This is an EthD domain-containing protein from Sphingobium, and the binder posed against it is an antibody Fv.

Target: MFKIMTLMKRKSGTSMQQLIDYYENTHSALGLKVWKEIGKAPKRYVRRYFRPMTFGTEQEDMGEAPEMPFDVAMELWFDSREDCEEFFRLGSAPPNGDLFAEDERRFLERDRSLMVVLEEHETDLSA

Starting design, heavy then light chain: VH: EVQLQQSGAELVRPGALVKLSCKASGFTDTKHATHWVKQRPEQGLELIGWIRPSDGEIIYDPKFQDKASITADTSSNTAYLQLSSLTSEDTAVYYCARRQDNRRLYWGQGTTLTVSS VL: DIKMTQSPSSMSASLGESVTITCKASRDISKRVSWYQQKPWKSPKTLIYYASNLRDGVPSRFSGSGSGQDYSLTISSLESDDTATYYCLQSYEQPATFGSGTKLELK

Co-folded model of the target and the binder:
């Protein structure tokens, strides 16, 4: 498997729930529509929304979120690097690239996105 | 010594725009958010949203997204709440609140807004 | 949004009695709840944070408890100064949300 992750920050002035609602109900649907039209889709398409975790921290606050560089990680999985490259080539070609960019500007700070290739190392804990 | 000083009472007409202020003094840092809270007469408290000057983060409760605009001026340690297209539903006391350090929450004295025809 | 269902909306009690105000969250909020007292024409004042921690200077007759979705504020040995409206607030997720308030009056 060839796995990529895109880390993204939600648009200023919006809540995590607004991010989740838009991504799940609108943006992901746009993705599925385009992938059907180009005949190329990832093997997995996962959105991982971040929620801050604290251990034993007790403070007076009214729900001030901690500073977070990113709010969501989106993963795409492919059989190979070549499949991934073809997927992005077809998906970024006009008009598709513009469709994704326009929709992303509605709910994301696009200039703060970071895309990476994942290298995974797993420890077997079953034994 | 730690104080949030809010601007004075406002009497305005429906459809107008108003900008309320909350000036911080005596705070040891500027990184904590300033929150805005609405309280209509004989009603409960509602969080409108907040702004954090350290990273510019702004959050609104969705029901205020199209009513309120929260800004800050770091040079004067002042946060602002702008309310647009005013109606009688906007008649309320508006509070600001902000944490000092990582523990204690302080409140402004409140600003009364009256929207009257 | 997380809804905070506060009850009762109002209550009357006598000096020296013990009263309990409750807030139920629509989801588990892991003790991220605070309680505020507001007297007429005054700003709110923190009583309790992180479900059970008493703010310095608040009398020990105030106590908070709960976990998961269910939280309460208890005022033992009521005094005349306790006439106020009380609010819970969840700070588990954005936007933070208040309960509807409980108006406490002495008989």
């Amino acid at each position: 498997m060839f796995k990529i992750m895109t880390l993204m920050k939600r648009k200023s002035g919006t809540s995590m729930q607004q991010l989740i609602d838009y991504y799940e109900n609108t943006h992901s649907a746009l993705g599925l529509k385009v992938w059907k039209e180009i005949g190329k889709a990832p093997k997995r398409y996962v959105r991982r929304y971040f929620r801050p975790m604290t251990f034993g921290t007790e403070q007076e606050d009214m729900g001030e979120a901690p500073e977070m560089p990113f709010d969501v990680a989106m993963e795409l999985w492919f059989d190979s690097r070549e499949d991934c490259e073809e997927f992005f080539r077809l998906g970024s070609a006009p008009p598709n690239g513009d469709l994704f960019a326009e929709d992303e500007r509605r709910f994301l700070e696009r200039d703060r996105s970071l895309m990476v290739v994942l290298e995974e190392h797993e420890t077997d804990l079953s034994a | 010594e730690v104080q949030l000083q809010q601007s004075g009472a406002e009497l305005v007409r429906p459809g107008a725009l108003v900008k309320l202020s909350c000036k911080a003094s005596g705070f040891t840092d500027t990184k904590h958010a300033t929150h805005w809270v609405k309280q209509r007469p004989e009603q409960g408290l509602e969080l409108i949203g907040w702004i954090r000057p350290s990273d510019g983060e702004i959050i609104y409760d969705p029901k205020f997204q199209d009513k309120a605009s929260i800004t800050a001026d770091t040079s004067s340690n002042t946060a602002y709440l702008q309310l647009s297209s005013l109606t009688s539903e906007d008649t309320a006391v508006y509070y600001c609140a902000r944490r000092q350090d990582n523990r204690r929450l302080y409140w402004g004295q409140g600003t009364t807004l009256t929207v009257s025809s | 949004d997380i809804k905070m269902t506060q009850s009762p909306s109002s209550m009357s009690a006598s000096l020296g009695e013990s009263v309990t105000i409750t807030c139920k969250a629509s989801r588990d909020i892991s003790k991220r709840v605070s309680w505020y007292q507001q007297k007429p024409w005054k700003s709110p004042k923190t009583l309790i944070y992180y479900a059970s921690n008493l703010r310095d200077g608040v009398p020990s007759r105030f106590s908070g408890s709960g976990s998961g979705q269910d939280y309460s504020l208890t005022i033992s040995s009521l005094e005349s100064d306790d006439t106020a409206t009380y609010y819970c607030l969840q700070s588990y997720e954005q936007p933070a949300t208040f309960g509807s308030g409980t108006k406490l009056e002495l008989k």

Every structure and every effect below is computed from modelled complexes, not measured, so whether any design really binds is unknown. Residues are numbered sequentially along each chain; H: and L: mark the binder's heavy and light chains, and residues without a prefix belong to the target. The starting design is the first reference.

Describe the binding consequence of a design with serine in place of H:His32 and arginine in place of H:Ser54.

Prediction: None; it ranks about level with the reference, which stays. H:His32, in CDR-H1, only grazes Glu64, and serine there makes no steady contact. In CDR-H2, H:Ser54 hydrogen-bonds to Glu67, whereas arginine packs against Glu67 and forms a salt bridge with it. The expected gain from pairing opposite charges is perhaps offset elsewhere, since H:Ala33 loses its backbone hydrogen bond to Glu64.

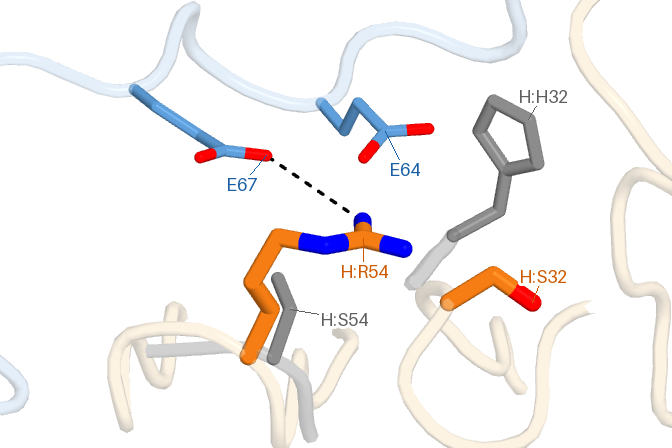
Arginine in place of H:Ser54 and serine in place of H:His32, near Glu64 and Glu67; old side chains are gray, new ones orange and target residues blue. Only one of the repeated predictions is pictured each time, with dashes for its possible hydrogen bonds; the description keeps to bonds found in a majority of the models.

Is binding to the target diminished when tyrosine stands in place of H:Trp50 and glutamine in place of H:Arg104?

Prediction: No, it is essentially undiminished, and the reference is kept. H:Trp50, in CDR-H2, packs on Glu64 and Ala65. Tyrosine still packs on Glu64 and adds a hydrogen bond to the backbone of Ala65. H:Arg104, in CDR-H3, has only slight contact with Glu60, and so does glutamine. The near-tie probably reflects one aromatic residue standing in for another at position 50.

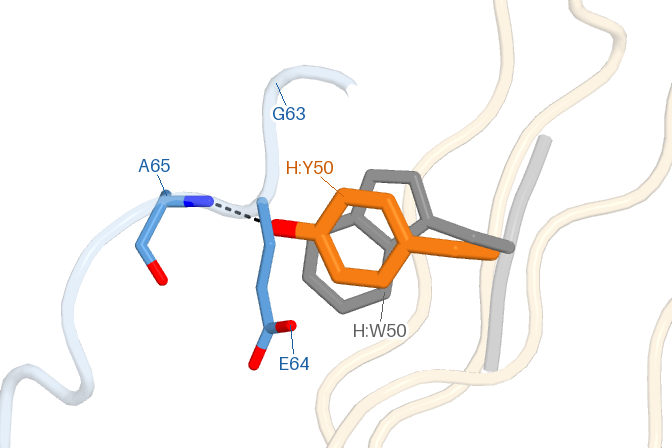
Tyrosine in place of H:Trp50, with Gly63, Glu64 and Ala65.

How would isoleucine in place of H:Leu105, together with arginine in place of L:Gln94, change the interaction with the target?

Prediction: It likely wouldn't change it, so the reference stands. In CDR-H3, isoleucine keeps leucine's backbone hydrogen bond to Glu60 and its packing on Glu60 and Met62, and also reaches Asp61. In CDR-L3, L:Gln94 hydrogen-bonds to the backbone of Gly63; arginine gives that up and packs on Gly63 and Ala65. Salt bridges from H:Arg52 to Glu64 and from H:Glu57 to Lys9 disappear, which may cancel the added packing.

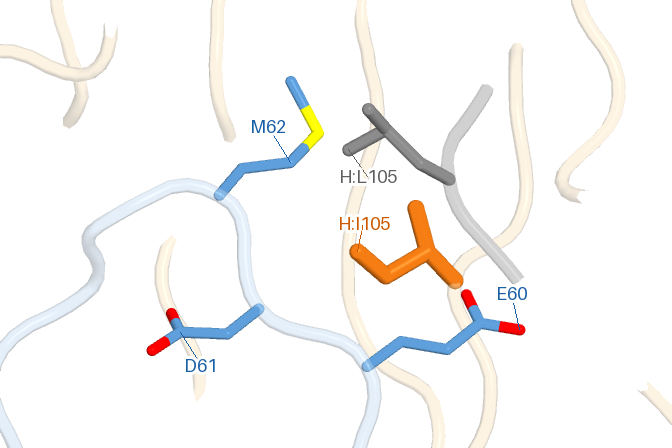
Isoleucine in place of H:Leu105, with Glu60, Asp61 and Met62.

Evaluate the effect of threonine in place of H:Ser54 on the affinity of the binder for the target.

Prediction: No discernible effect on affinity; the reference is unchanged. Serine's hydrogen bond to Glu67 gives way to a glancing contact, and nearby H:Arg52 loses its salt bridge with Glu64. Those losses would suggest a weaker design, so the contacts do not explain the tie.

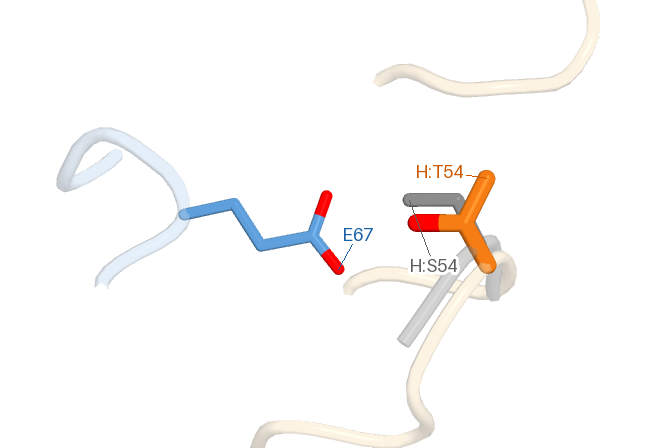
Threonine in place of H:Ser54, with Glu67.

Describe the binding consequence of serine in place of L:Gln94.

Prediction: Improvement, and a large one; this design becomes the reference. Serine, like glutamine, hydrogen-bonds to the backbone of Gly63. Elsewhere, H:Tyr60 gains a backbone-to-backbone hydrogen bond with Gly13, and L:Asn53 gains a hydrogen bond to Glu58. A smaller polar side chain may suit this spot, though the contacts account for only part of so large a gain. Because the substitution is made alone, the effect belongs to it.

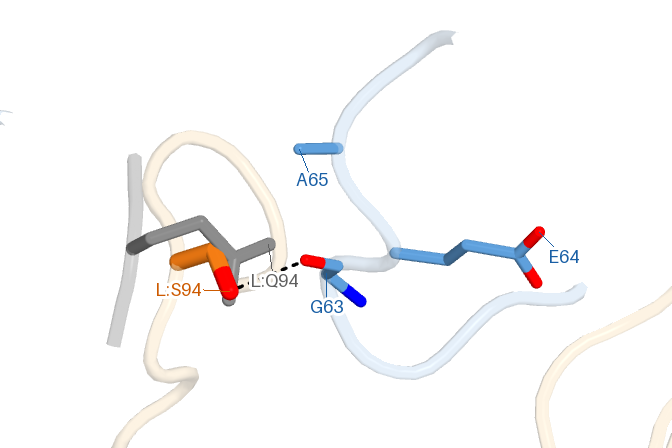
Serine in place of L:Gln94, with Gly63, Glu64 and Ala65.

Is binding to the target diminished when phenylalanine replaces H:His35 and lysine replaces L:Arg55?

Prediction: No; it is enhanced, and both substitutions carry forward in the new reference. H:His35, in CDR-H1, packs on Met62, while phenylalanine packs on Met62, Gly63 and Glu64. In CDR-L2, lysine keeps arginine's packing on Glu60 and its salt bridge there. H:Arg99 also gains a salt bridge with Glu64. Phenylalanine's larger nonpolar surface is a plausible source of the gain, but the two substitutions are not tested apart.

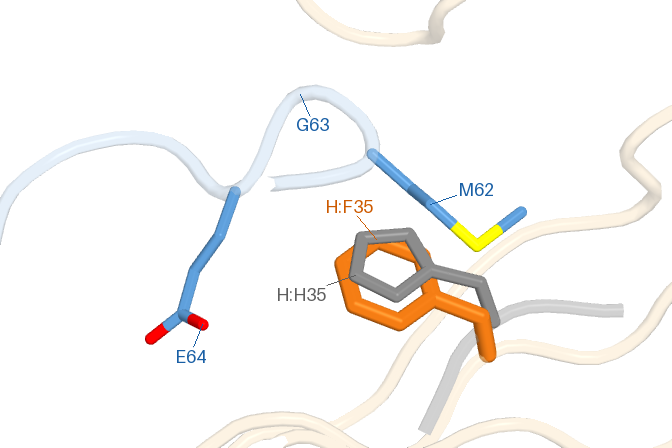
Phenylalanine in place of H:His35, with Met62, Gly63 and Glu64.

How would a design with alanine in place of H:His32, lysine in place of H:Arg103 and histidine in place of H:Leu105 change the interaction with the target?

Prediction: It would strengthen it, and all three substitutions enter the reference. Alanine loses the faint touch on Glu64, and lysine grazes Glu60 just as arginine does. At position 105, leucine packs on Glu60 and Met62; histidine packs on both and on Asp61. L:Arg32 gains a salt bridge with Asp61, although H:Arg99 loses its hydrogen bond to the backbone of Glu60. Histidine's polar ring may suit this acidic stretch better than leucine, but the credit is shared among three substitutions.

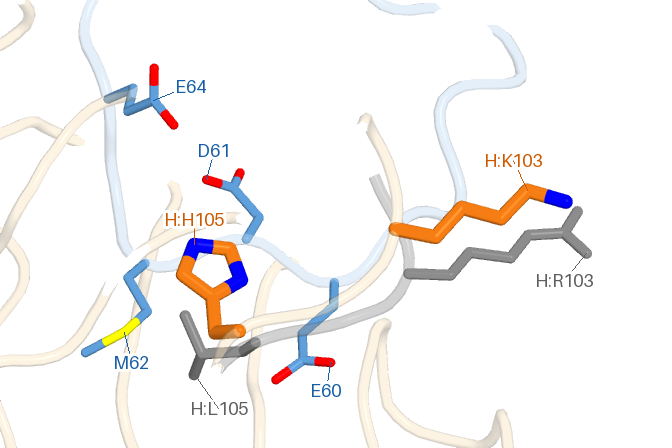
Histidine in place of H:Leu105 and lysine in place of H:Arg103, with Glu60, Asp61, Met62 and Glu64.

Evaluate the effect on affinity of arginine in place of L:Tyr49, phenylalanine in place of L:Tyr50 and serine in place of L:Pro95.

Prediction: Affinity decreases sharply, and the reference is kept. L:Tyr49, a framework residue, packs on Glu58, Gln59 and Glu60; L:Tyr50, in CDR-L2, packs on Glu58; L:Pro95, in CDR-L3, lightly meets Ser15. The model cannot place the new design reliably, so its contacts cannot be read. Losing the aromatic ring at position 49 may matter more than arginine's attraction to glutamates, but no one substitution can be blamed.

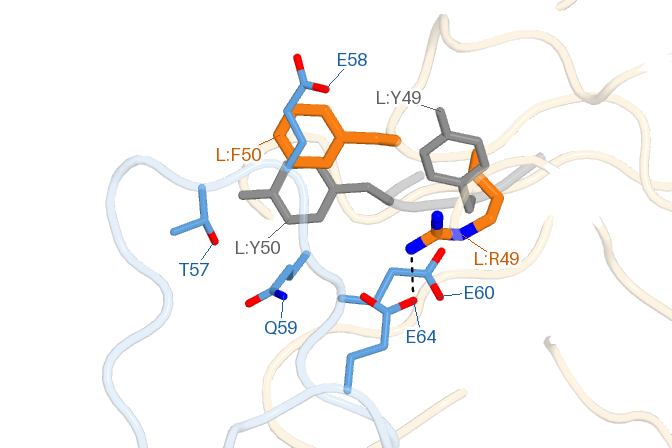
Arginine in place of L:Tyr49 and phenylalanine in place of L:Tyr50, with Thr57, Glu58, Gln59, Glu60 and Glu64.

Describe the binding consequence of threonine in place of H:Asp55.

Prediction: Decline, and a steep one; the reference stays. H:Asp55, in CDR-H2, packs on Glu67 despite sharing its negative charge. Threonine removes that clash of charges yet hardly meets Glu67. Meanwhile H:Arg52 loses its salt bridge and H:Ser54 its hydrogen bond to the same glutamate, and L:Arg32 loses its salt bridge with Asp61. Aspartate's charge may help keep neighboring H:Arg52 in place, an inference that fits this single substitution.

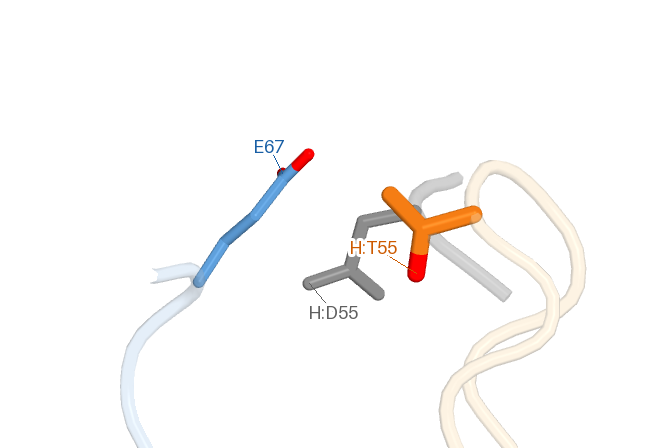
Threonine in place of H:Asp55, with Glu67.

Is binding to the target diminished when threonine replaces H:Ser54 and asparagine replaces L:Leu89?

Prediction: Yes, greatly diminished, so neither substitution is adopted. In the reference, H:Ser54 hydrogen-bonds to Glu67, and L:Leu89, in CDR-L3, packs on Met62. No trustworthy placement emerges for the new pair. Threonine alone is neutral in the starting design, so suspicion leans toward polar asparagine facing nonpolar Met62; the changed background leaves that unsettled.

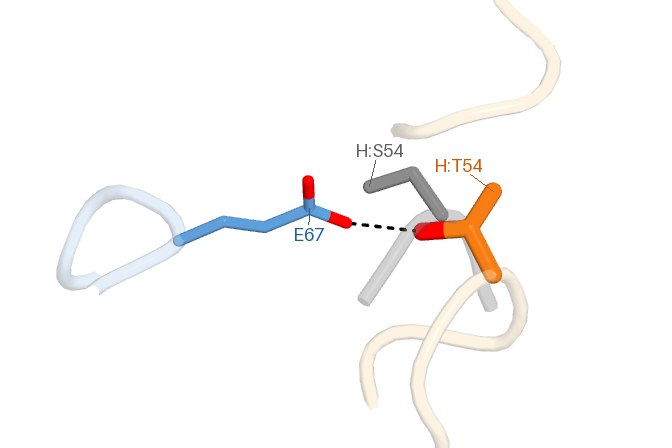
Threonine in place of H:Ser54, with Glu67.

How would tyrosine in place of L:Arg32, asparagine in place of L:Tyr50 and histidine in place of L:Ala96 change the interaction with the target?

Prediction: It would weaken it severely, and the reference holds. L:Arg32, in CDR-L1, hydrogen-bonds to Thr54 and Thr57 and forms a salt bridge with Asp61. L:Tyr50 packs on Glu58, and L:Ala96, in CDR-L3, skims Met62 and Gly63. The new design has no dependable modelled position. Tyrosine lacks the positive charge that pairs with Asp61, a likely contributor, though the three effects cannot be separated.

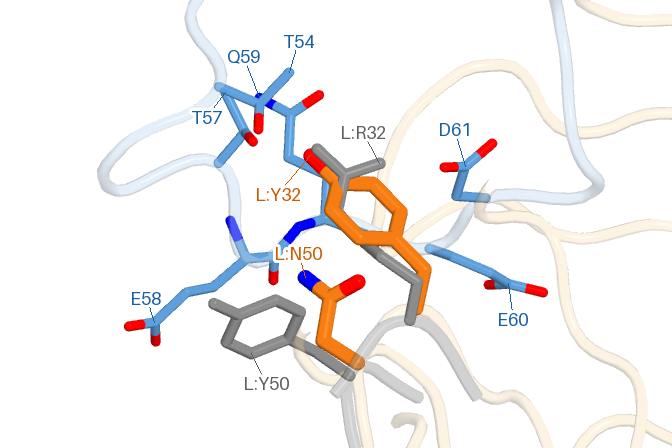
Tyrosine in place of L:Arg32 and asparagine in place of L:Tyr50, laid onto the earlier design's pose, with Thr54, Thr57, Glu58, Gln59, Glu60 and Asp61.

Evaluate the effect on affinity of leucine in place of H:Phe35 and lysine in place of H:Ile58.

Prediction: Affinity decreases by a wide margin; the reference is retained. Phenylalanine packs on Met62 and Glu64, but leucine reaches only Met62. In CDR-H2, lysine keeps isoleucine's backbone hydrogen bond with Gly13 and loses its packing there. H:Arg52 also loses its salt bridges with Glu64 and Glu67. Lysine's positive charge may be unwelcome in a region that includes Lys9 and Arg10, but the share of each substitution is unknown.

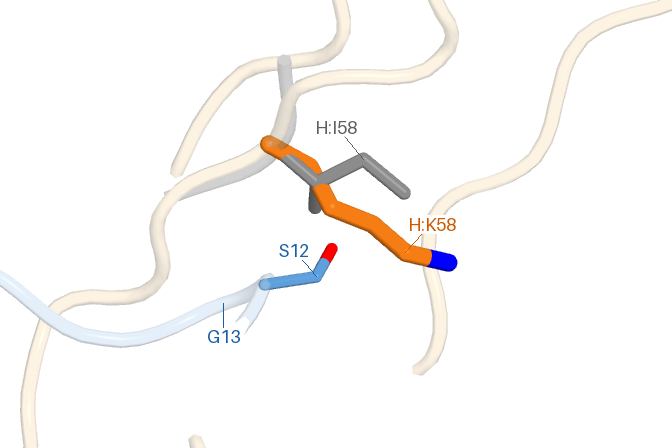
Lysine in place of H:Ile58, with Ser12 and Gly13.

Describe the binding consequence of histidine in place of H:Phe35, leucine in place of H:His105 and threonine in place of L:Ser94.

Prediction: Decline, again large, and the reference remains. Histidine at position 35 keeps Met62 but loses Glu64. Leucine at 105 regains a backbone hydrogen bond to Glu60 but gives up Asp61. Threonine at 94 keeps the hydrogen bond to the backbone of Gly63 without serine's packing on Ala65. The salt bridge between L:Arg32 and Asp61 is lost too. Reduced contact with the acidic stretch may contribute, but the combination hides which substitution does the harm.

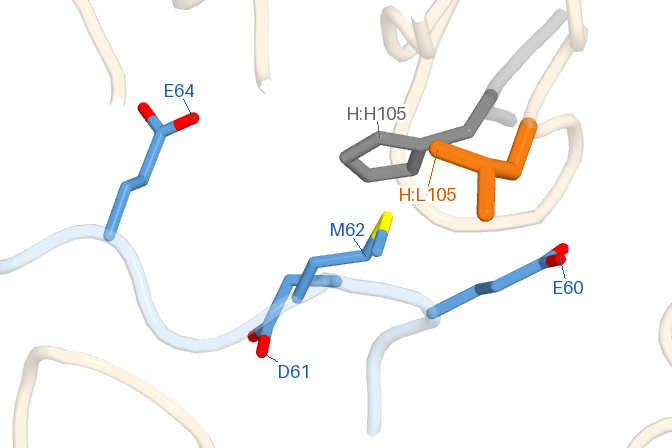
Leucine in place of H:His105, with Glu60, Asp61, Met62 and Glu64.

Is binding to the target diminished when valine replaces H:Arg104 and phenylalanine replaces L:Tyr50?

Prediction: Yes, strongly diminished, and the reference is unchanged. Valine brushes Glu60 much as arginine does, and phenylalanine still packs on Glu58 as tyrosine does. The notable loss is the salt bridge between L:Arg32 and Asp61. Removing a positive charge near Glu60 may hurt, but the local contacts do not explain so large a drop.

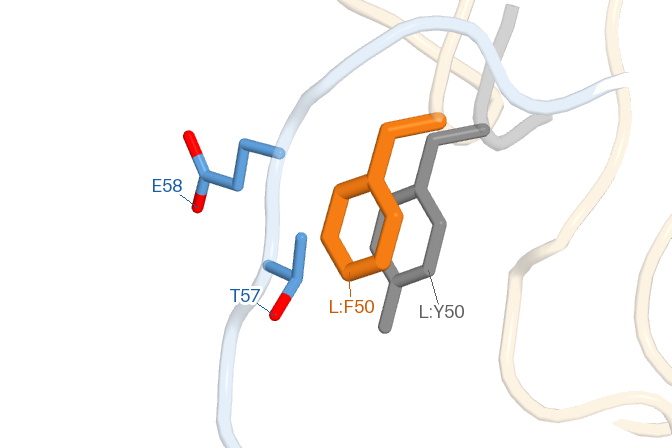
Phenylalanine in place of L:Tyr50, with Thr57 and Glu58.

How would tyrosine in place of H:Ser54 and aspartate in place of L:Glu93 change the interaction with the target?

Prediction: It would weaken it markedly, so the reference survives. H:Ser54 hydrogen-bonds to Glu67, while L:Glu93, in CDR-L3, touches Gln17 and Arg51 only lightly. The new design gets no reliable placement. Tyrosine may fare poorly because it adds bulk without the positive charge that lets arginine pair with Glu67, but aspartate's part is untested.

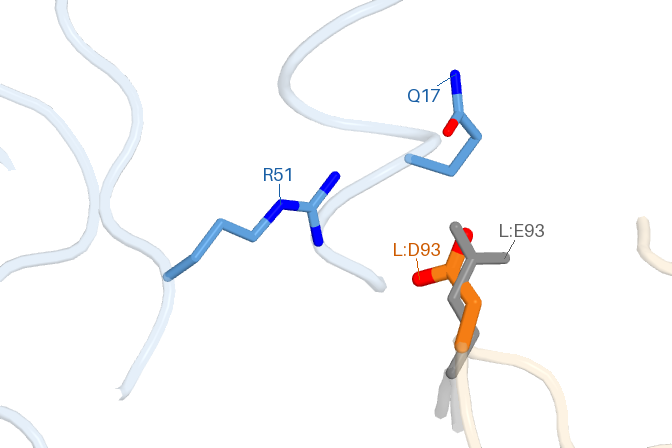
Aspartate in place of L:Glu93, laid onto the earlier design's pose, with Gln17 and Arg51.

The best design overall is therefore the reference that carries alanine at H:32, phenylalanine at H:35, lysine at H:103, histidine at H:105, lysine at L:55 and serine at L:94. It is predicted to be far better than the starting design.

Best design, heavy then light chain: VH: EVQLQQSGAELVRPGALVKLSCKASGFTDTKAATFWVKQRPEQGLELIGWIRPSDGEIIYDPKFQDKASITADTSSNTAYLQLSSLTSEDTAVYYCARRQDNKRHYWGQGTTLTVSS VL: DIKMTQSPSSMSASLGESVTITCKASRDISKRVSWYQQKPWKSPKTLIYYASNLKDGVPSRFSGSGSGQDYSLTISSLESDDTATYYCLQSYESPATFGSGTKLELK

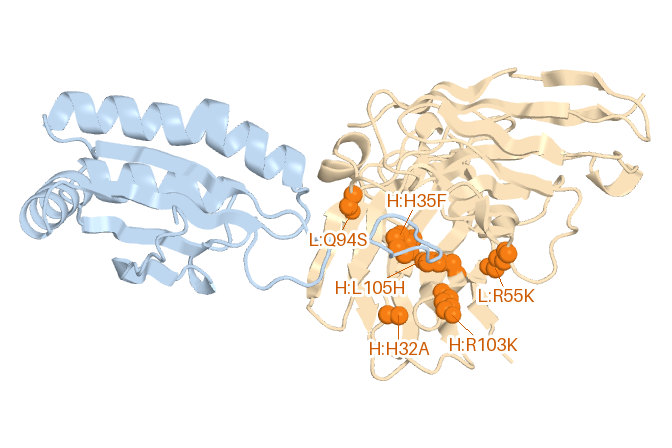
The whole final complex, with the target pale blue, the binder pale orange and the side chains that differ from the start shown as orange spheres.

What does this target want from a binder? The predictions favor positive side chains facing its acidic residues: H:Arg52 for Glu64 and Glu67, H:Arg99 for Glu64, L:Arg32 for Asp61 and L:Lys55 for Glu60. They also favor keeping H:Asp55, whose replacement by threonine alone is costly, so a like charge near Glu67 is not by itself a reason to remove it.

Around Met62, nonpolar surface looks useful: phenylalanine at H:35 and leucine at L:89. Histidine at H:105 is favored beside Glu60 and Asp61. Aromatic residues suit H:50, where tryptophan and tyrosine rank alike, and probably L:49 and L:50. Near Gly13, isoleucine at H:58 appears safer than lysine. Except for the tie at H:50, these preferences rest on combined substitutions and stay tentative.

The clearest small-residue lesson is serine at L:94, which gives a large predicted gain on its own. Serine at H:54 is a sensible default; threonine and arginine are tolerated there in the starting design, but threonine and tyrosine appear in designs that fail later. The predictions advise against disturbing the charged network or changing several contact residues at once.